The target is a DUF1722 domain-containing protein from Salipaludibacillus.

Target sequence: MKREIEQLWAINKYEVMMKGYSFYKQIQSLLKSAHTPAHFRHIYETIHDLKMQHFHHQDVINTLEHIWGYFKSDATDKEKQHFFQYLYKCQQLTDHTYNVFPKEVQHALAFLSTLLDTYPHRYLLQSSLFLPKNKWNLINHPDSPLSVDSFYFKKEECYGERE

Starting minibinder sequence: MTVPEEIRELIEEFLEAIESGESDDFMIMFYSIEDMLFDNPELWTRDDEESNELLQEAAALRDELLDAWEAQQ

This is the structural model for those sequences.
């Protein structure tokens, strides 16, 4: 139960961070104190609701930089130059919020995905942000289920209903 | 104490916890080091050897915490 919620969070962490750093902090705080089935159900429902929020552009920029930090020590000078060129293009966007990633953001994520192929990081490989390109329009769909294992919480609901 | 010094103290503390084998809250340690790193965004955008080394050490710690957490199965 706790393990499944931690895996769910690892999948959704950076997507939620792109919607609001305070939302990321909220989930991290809940996870540090959770120990009952009701606590984990609340975390699941909170993650689900937060995924329905718009992306906030400044938080998208900050999250791209945090993800870049995984590669900073191993990347070549050319790879570093390319990342900051992509980041600069994202920084020129004037939209404050959006539901679908602008092209510039998609290009930055695609480049980070190529870095992840070259320099694998186990925790980052499970992130929803690195879905195949043909699925990127689904990341912020209003009716999209959580990307993994909403089925586990249906089991928890059934057990809770028997109380 | 500076933020880098605080982060290095956490790294040392959590590495000791992994080696002792007495702790079982490795993901809480993982979240704690993440919070310190992400609360200080200039560490991610600075172009200097100190920040690069600190981020590399923190990444290595996070991998060890994940290994310890998985081994508890």
């Amino acid at each position: 139960m706790k393990r499944e919620i931690e895996q769910l969070w690892a999948i959704n962490k950076y997507e939620v961070m792109m919607k609001g750093y305070s939302f990321y902090k909220q989930i991290q705080s809940l996870l540090k104190s959770a120990h009952t089935p009701a606590h984990f159900r609340h975390i699941y429902e909170t993650i689900h609701d937060l995924k329905m929020q718009h992306f906030h552009h400044q938080d998208v920029i900050n999250t791209l930089e945090h993800i870049w930090g995984y590669f900073k020590s191993d990347a070549t000078d050319k790879e570093k130059q390319h990342f900051f060129q992509y980041l600069y293009k994202c920084q020129q966007l004037t939209d404050h919020t959006y539901n679908v990633f602008p092209k510039e953001v998609q290009h930055a994520l695609a480049f980070l995905s190529t870095l992840l192929d070259t320099y694998p990081h186990r925790y980052l490989l499970q992130s929803s942000l690195f879905l195949p390109k043909n699925k990127w329009n689904l990341i912020n769909h209003p009716d999209s289920p959580l990307s993994v294992d909403s089925f586990y919480f249906k089991k928890e609901e059934c057990y809770g209903e028997r109380e | 104490m500076t933020v880098p010094e605080e982060i290095r103290e956490l790294i040392e503390e959590f590495l000791e916890a992994i080696e002792s084998g007495e702790s079982d809250d490795f993901m809480i340690m993982f979240y704690s080091i993440e919070d310190m790193l992400f609360d200080n965004p200039e560490l991610w955008t600075r172009d200097d050897e100190e920040s690069n080394e600190l981020l590399q050490e923190a990444a290595a710690l996070r991998d060890e915490l994940l290994d310890a957490w998985e081994a508890q199965q």

Every structure and every effect on binding described here is a computational prediction, not a measurement.

## Mutant 1: W44S and A59I

With W44S and A59I, the complex is predicted to form more readily than with the starting design. In binder helix 3, Trp44 lies against target His66 and Gly69, whereas Ser44 makes a backbone hydrogen bond with target Trp68. In helix 4, Ile59 reaches target Tyr70, where alanine has no steady contact.

Binder Glu34 also gains a hydrogen bond to target Tyr14. Trimming one side chain and enlarging another may improve the fit, though neither can be credited alone. Both carry forward into the best design so far.

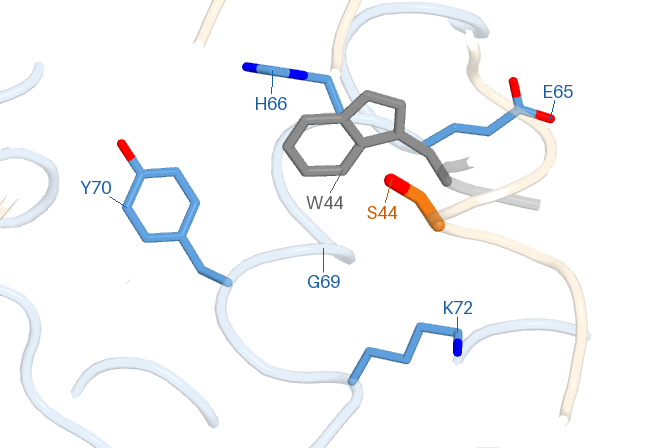
W44S beside target His66, Gly69 and Tyr70, with the old side chain gray, the new one orange and target residues blue. These views use one predicted model apiece and draw its polar contacts as dashes; the text follows the consensus of the predictions, so the two can differ.

## Mutant 2: L37V and N52Q

In the L37V and N52Q mutant, predicted recognition of the target is poorer than in the best design so far. Binder Leu37, in helix 2, only grazes target His66, and valine finds no steady partner. In helix 4, Asn52 hydrogen-bonds to target Lys72, while Gln52 does not. The amide chemistry is the same, so the extra length may misplace it. Neither substitution is kept.

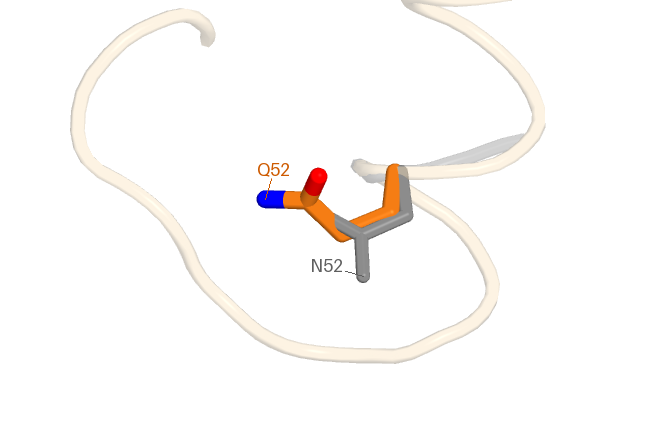
N52Q, with the old binder laid onto the new pose and no target residue close enough to draw.

## Mutant 3: Y31N, T45F and L66E

Together, Y31N, T45F and L66E are predicted to be highly unfavorable for binding. Tyr31, in binder helix 2, rests against target Trp9, Gln28 and Leu31. Asparagine hydrogen-bonds to target Lys13 and Gln28 but gives up the hydrophobic partners.

Binder Phe45 extends to target Leu87, and binder Glu66 adds a salt bridge to target Arg122. Losing the tyrosine ring may outweigh these additions, and the set is dropped.

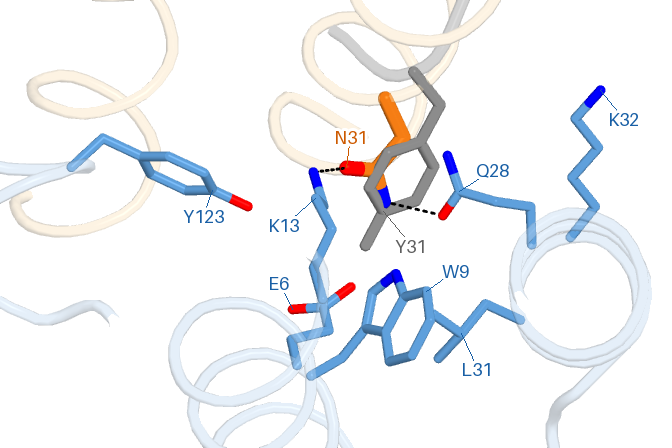
Y31N among target Trp9, Lys13, Gln28 and Leu31.

## Mutant 4: E34K and N52L

It would seem that E34K with N52L leaves predicted affinity far lower. In the best design so far, Glu34 of helix 2 forms a salt bridge with target Lys13 and hydrogen-bonds to target Tyr14 and His66. Lysine would put like charges together, while Leu52 could not replace the side-chain hydrogen bond to target Lys72. This remains inference, because the rejected mutant cannot be placed reliably on the target.

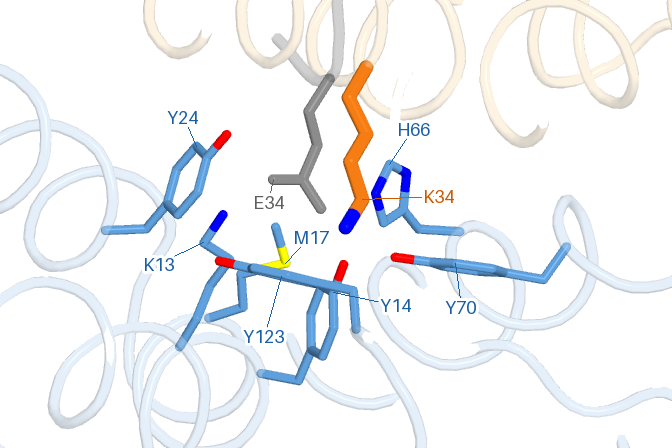
E34K laid onto the earlier pose, near target Lys13, Tyr14 and His66.

## Mutant 5: F30M, F38W and E70L

Here F30M, F38W and E70L are examined, and predicted binding is greatly diminished. In binder helix 2, Met30 only brushes target Tyr123, which Phe30 packs against. Trp38 keeps the partners of Phe38, target Met17, Tyr21, Asn62 and His66, and adds Tyr24 and Thr63. Binder Leu70 settles against target Arg3.

Meanwhile, binder Tyr31 loses target Trp9, and binder Glu34 loses target Tyr14. The larger ring may gain surface at its neighbors' expense. All three are discarded.

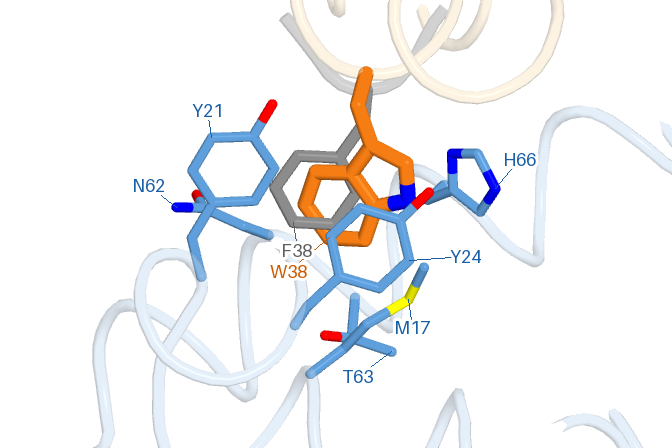
F38W among target Met17, Tyr21, Tyr24 and His66.

## Mutant 6: E34D and I59P

Grafting E34D and I59P onto the best design so far greatly loosens its predicted grip. No trustworthy pose emerges, and neither is retained. Binder Asp34 keeps the negative charge but may be too short to engage target Lys13, Tyr14 and His66 together. Proline, which lacks a backbone amide hydrogen, could also distort helix 4 just where Ile59 meets target Tyr70.

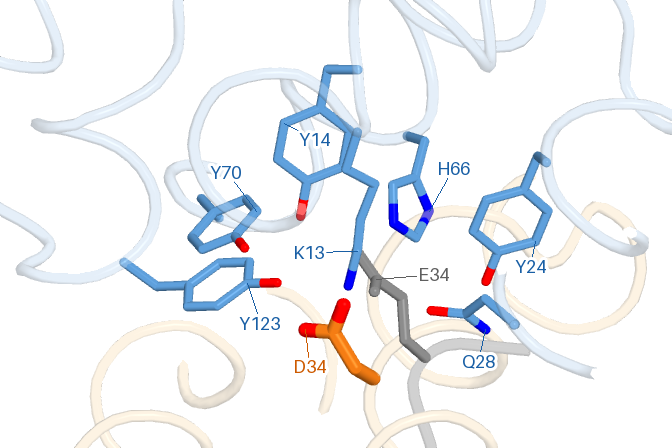
E34D laid onto the earlier pose, near target Lys13, Tyr14 and His66.

## Mutant 7: F30A, Y31Q and D35I

With F30A, Y31Q and D35I, the complex is predicted to form less readily. All three sit in binder helix 2. Ala30 loses target Tyr123, and Gln31 retains only target Gln28. Ile35 lies against target Tyr24, Lys25 and Gln28, where Asp35 offers hydrogen bonds and a salt bridge. The set probably fares badly because it removes aromatic packing and puts a hydrocarbon among polar groups. It is not kept.

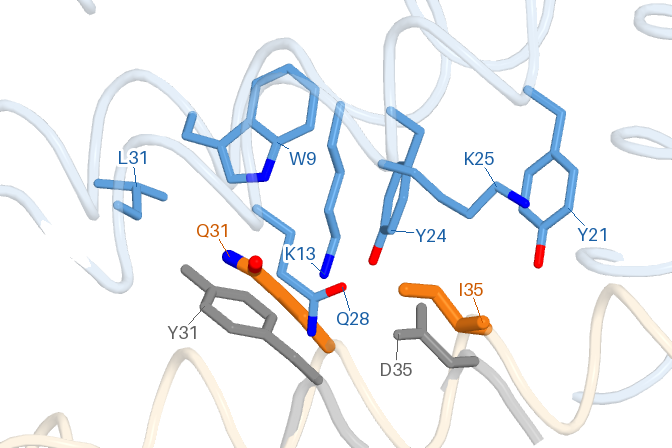
Y31Q and D35I with target Trp9, Tyr24, Lys25 and Gln28.

## Mutant 8: F30P, L37Y and Q73M

In the F30P, L37Y and Q73M mutant, predicted recognition is far poorer than in the best design so far. Binder Tyr37 gains a hydrogen bond to target Lys72, and the terminal Met73 meets target Arg3 as glutamine does. However, Pro30 loses target Tyr123, the binder shifts, and its Tyr31 leaves target Trp9 and Gln28. A proline disturbing helix 2 is a plausible cause. None of these carries forward.

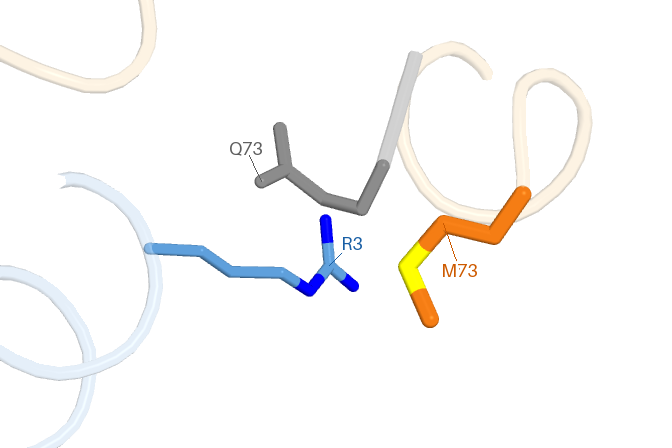
Q73M beside target Arg3, with the old binder laid onto the new pose.

## Mutant 9: P41Q and L66M

P41Q with L66M is predicted to be unfavorable for binding. In binder helix 3, Pro41 hardly reaches target Glu65, while glutamine hydrogen-bonds to it and to the backbone of target Asn62. Binder Met66 keeps leucine's partners, target Arg122 and Tyr123. The cost may lie with binder Glu34, which loses its hold on target His66 and its packing against Tyr14. The pair is set aside.

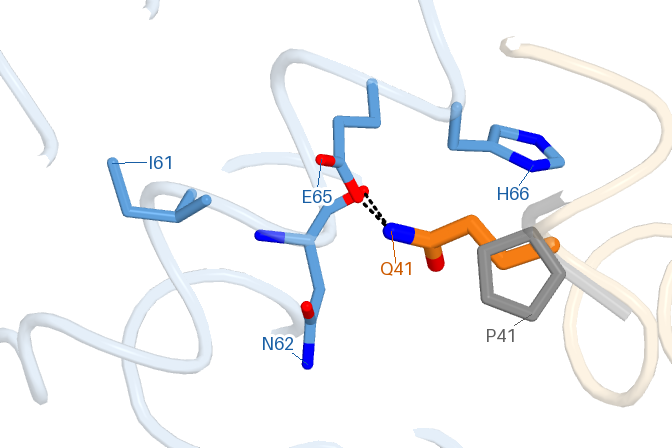
P41Q near target Asn62, Glu65 and His66.

## Mutant 10: L43D, D47E and S51K

It would seem that L43D, D47E and S51K leave computed affinity far lower. In the best design so far, the loop residue Asp47 pairs with target Lys80, Ser51 in helix 4 hydrogen-bonds to target Lys72, and Leu43 in helix 3 skims that same lysine. Binder Lys51 might be repelled by this positive patch, but the modelled arrangement is too uncertain to show it. All three are dropped.

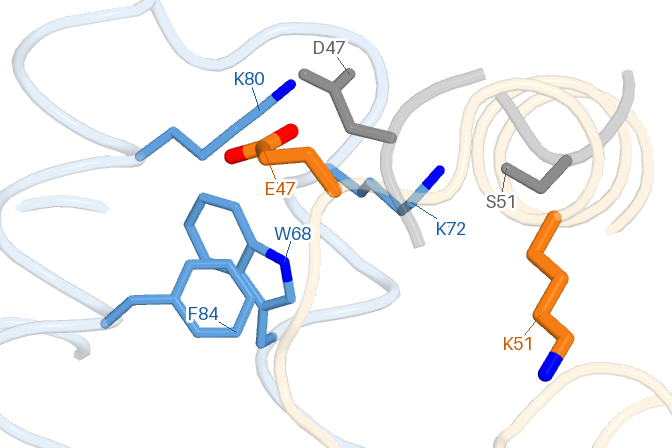
D47E and S51K laid onto the earlier pose, near target Trp68, Lys72 and Lys80.

## Mutant 11: L43M, D47N and E70K

Here the substitutions are L43M, D47N and E70K, and predicted binding is sharply diminished. Without a dependable pose, only the old contacts offer clues. Binder Asn47 lacks the charge for the salt bridge to target Lys80, and Lys70 would bring a positive charge near target Arg122. Met43 replaces a residue with little target contact. The best design so far stands.

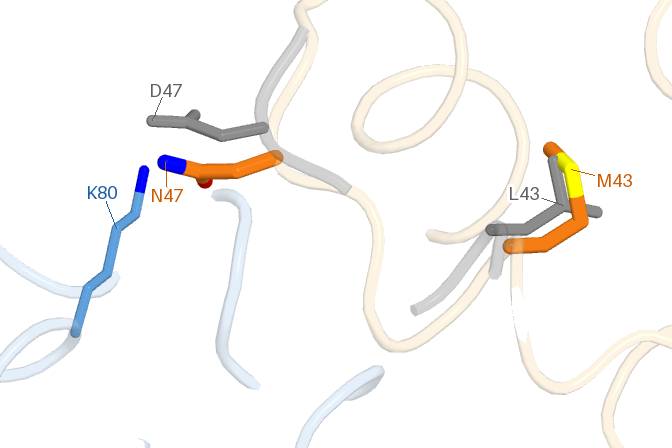
D47N and L43M with target Lys80.

## Mutant 12: T2S and I59F

Adding T2S and I59F to the best design so far leaves its predicted grip about the same. Binder position 2 lies in a loop and has no steady target contact either way. Phe59 keeps isoleucine's contact with target Tyr70 and adds target Gly69, suggesting room for a larger hydrophobic group but no clear reward. The binder keeps Thr2 and Ile59.

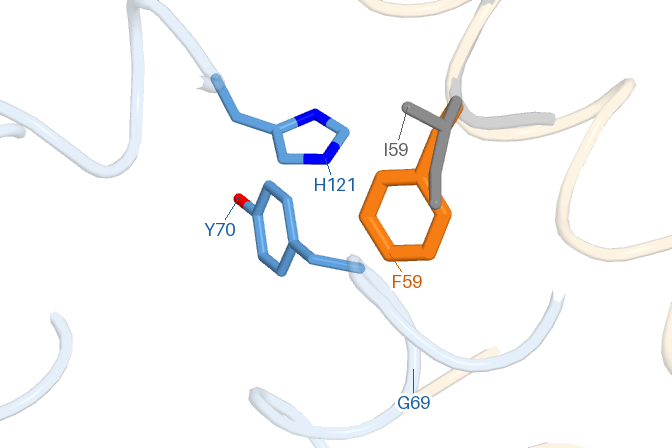
I59F beside target Gly69, Tyr70 and His121.

## Mutant 13: F38Q and R46K

With F38Q and R46K, the complex is predicted to form far less readily. Binder Lys46 preserves the loop's backbone hydrogen bond with target Lys72, which makes position 38 the likelier cause. Gln38 still touches target Tyr21 and even hydrogen-bonds to target His66, but loses Met17 and Asn62. An amide appears to be a poor replacement for a phenyl ring in this partly hydrophobic site. Neither is kept.

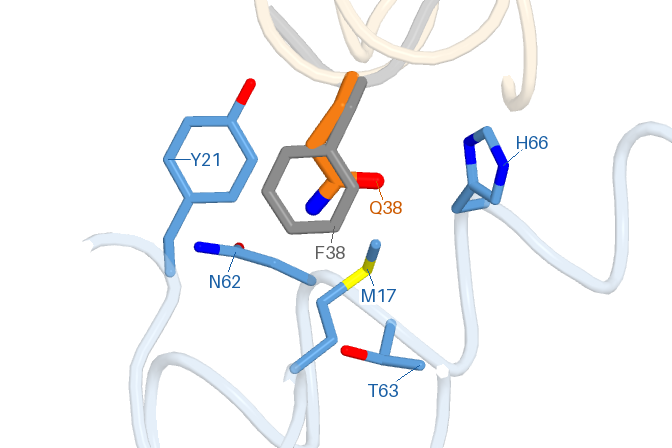
F38Q among target Met17, Tyr21, Asn62 and His66.

## Mutant 14: F30L, T45S and R62Q

In the F30L, T45S and R62Q mutant, modelled recognition is poorer than in the best design so far. Binder Leu30 still meets target Tyr123, and Gln62, like arginine, hydrogen-bonds to target Tyr70. Binder Ser45, lacking threonine's methyl group, only grazes target Glu65 and Phe84. Small packing losses may add up, though the contacts single out no cause. The set is discarded.

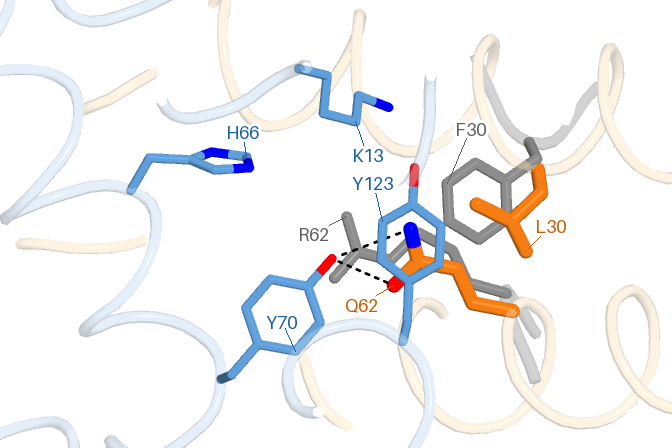
R62Q and F30L with target Lys13, His66, Tyr70 and Tyr123.

## Mutant 15: M27R and D35E

M27R with D35E is computed to be unfavorable for binding. In binder helix 2, Arg27 turns methionine's contact with target Glu6 into a salt bridge, but also approaches the positive target Lys2. Binder Glu35 switches its salt bridge from target Lys25 to Lys32 and loses the hydrogen bond to target Tyr24. Charge repulsion may contribute, as may the lost hydrogen bond between binder Glu34 and target His66. Both substitutions are dropped.

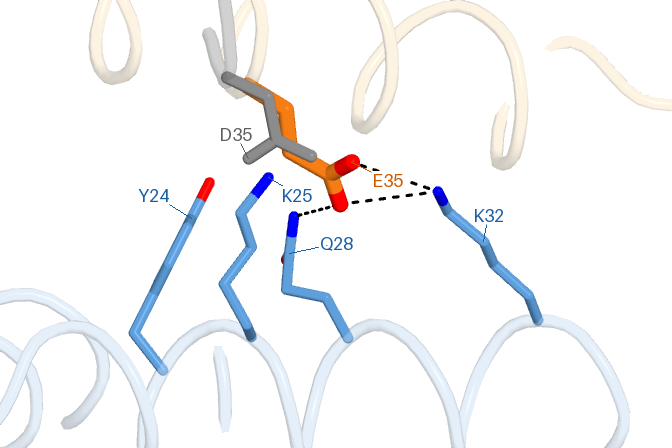
D35E near target Tyr24, Lys25, Gln28 and Lys32.

## Mutant 16: D35G, R46M and L55V

It would seem that D35G, R46M and L55V leave predicted affinity lower. Binder Met46 keeps the backbone hydrogen bond with target Lys72, and Val55 in helix 4 still covers target Gly69. Gly35, however, gives up aspartate's polar links to target Tyr24, Lys25 and Gln28 and may make helix 2 more flexible. It is the likeliest culprit in this rejected set.

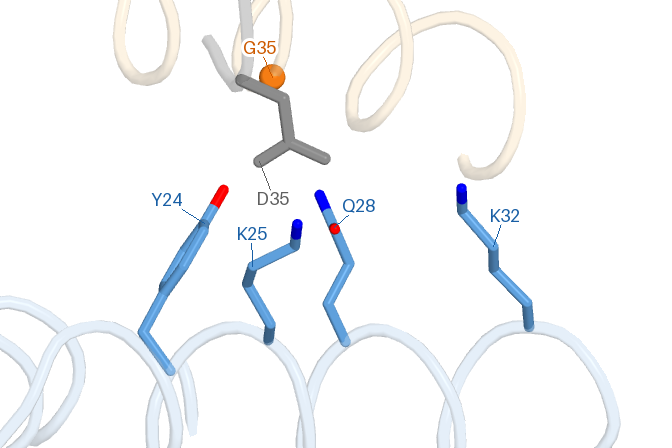
D35G near target Tyr24, Lys25 and Gln28.

## Mutant 17: E34Q, D35G and L43M

Here E34Q, D35G and L43M are examined, and expected binding is greatly diminished. Binder helix 2 loses the neighboring negative charges that pair with target Lys13 and Lys25. That probably matters more than replacing Leu43 at the fringe of the interface, although no reliable pose is available to check. None is retained.

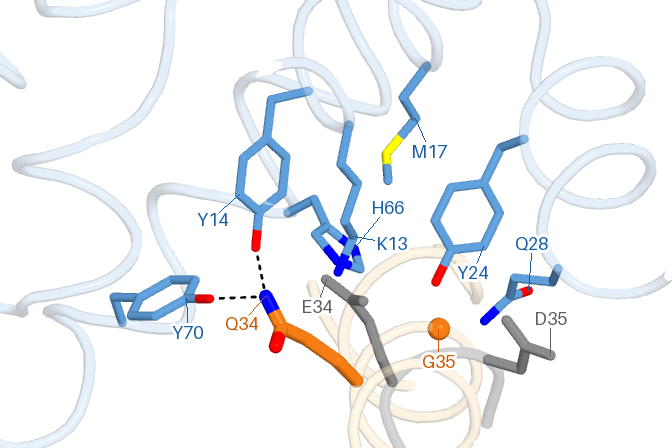
E34Q and D35G laid onto the earlier pose, near target Lys13, Tyr14, Tyr24 and His66.

## Mutant 18: N52D, Q56K and R62Y

Grafting N52D, Q56K and R62Y onto the best design so far improves its predicted grip. All three lie in binder helix 4. Asp52 replaces asparagine's hydrogen bond to target Lys72 with a salt bridge, adding charge without adding length. Lys56 sits against target Ser73, which glutamine only brushes, and Tyr62 packs against target Tyr70 in place of arginine's hydrogen bond. Charge pairing and packing may both help, but their shares cannot be separated. All three carry forward.

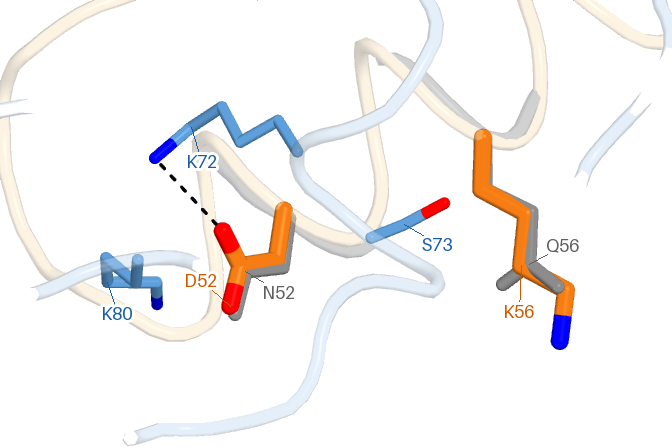
N52D and Q56K with target Lys72, Ser73 and Lys80.

## The final design

The best design overall combines W44S, A59I, N52D, Q56K and R62Y, and is predicted to bind far better than the start, with a confidently modelled interface.

Final sequence: MTVPEEIRELIEEFLEAIESGESDDFMIMFYSIEDMLFDNPELSTRDDEESDELLKEAIALYDELLDAWEAQQ

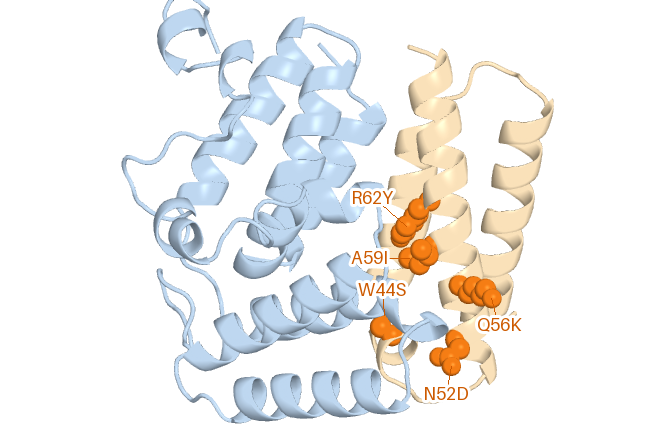
The final complex, with the target pale blue, the binder pale orange and side chains that differ from the start as orange spheres.

## What this target wants

Because every mutant combines substitutions, preferences at single positions are inferences. On binder helix 2, the predictions favor aromatic rings around a pair of acids. Phe30 meets target Tyr123, Tyr31 covers target Trp9 and Leu31, and Phe38 fits among target Met17, Tyr21 and His66. Binder Glu34 links target Lys13, Tyr14 and His66, while Asp35 serves target Tyr24, Gln28 and a nearby lysine. Every mutant that replaces one of these five fares worse.

Further along the binder, the predictions favor acids facing target lysines: Asp47 at Lys80 and Asp52 at Lys72. They also favor a small Ser44 alongside a hydrophobic residue at 59, either isoleucine or phenylalanine, against target Tyr70. Binder Tyr62 rests on that same ring.

The predictions argue against prolines within helices 2 and 4, neutralizing the interface acids, and adding positive charge near the target's lysines and arginines. Nor do they reward new contacts for their own sake, especially when binder Tyr31 or Glu34 loses its packing in exchange.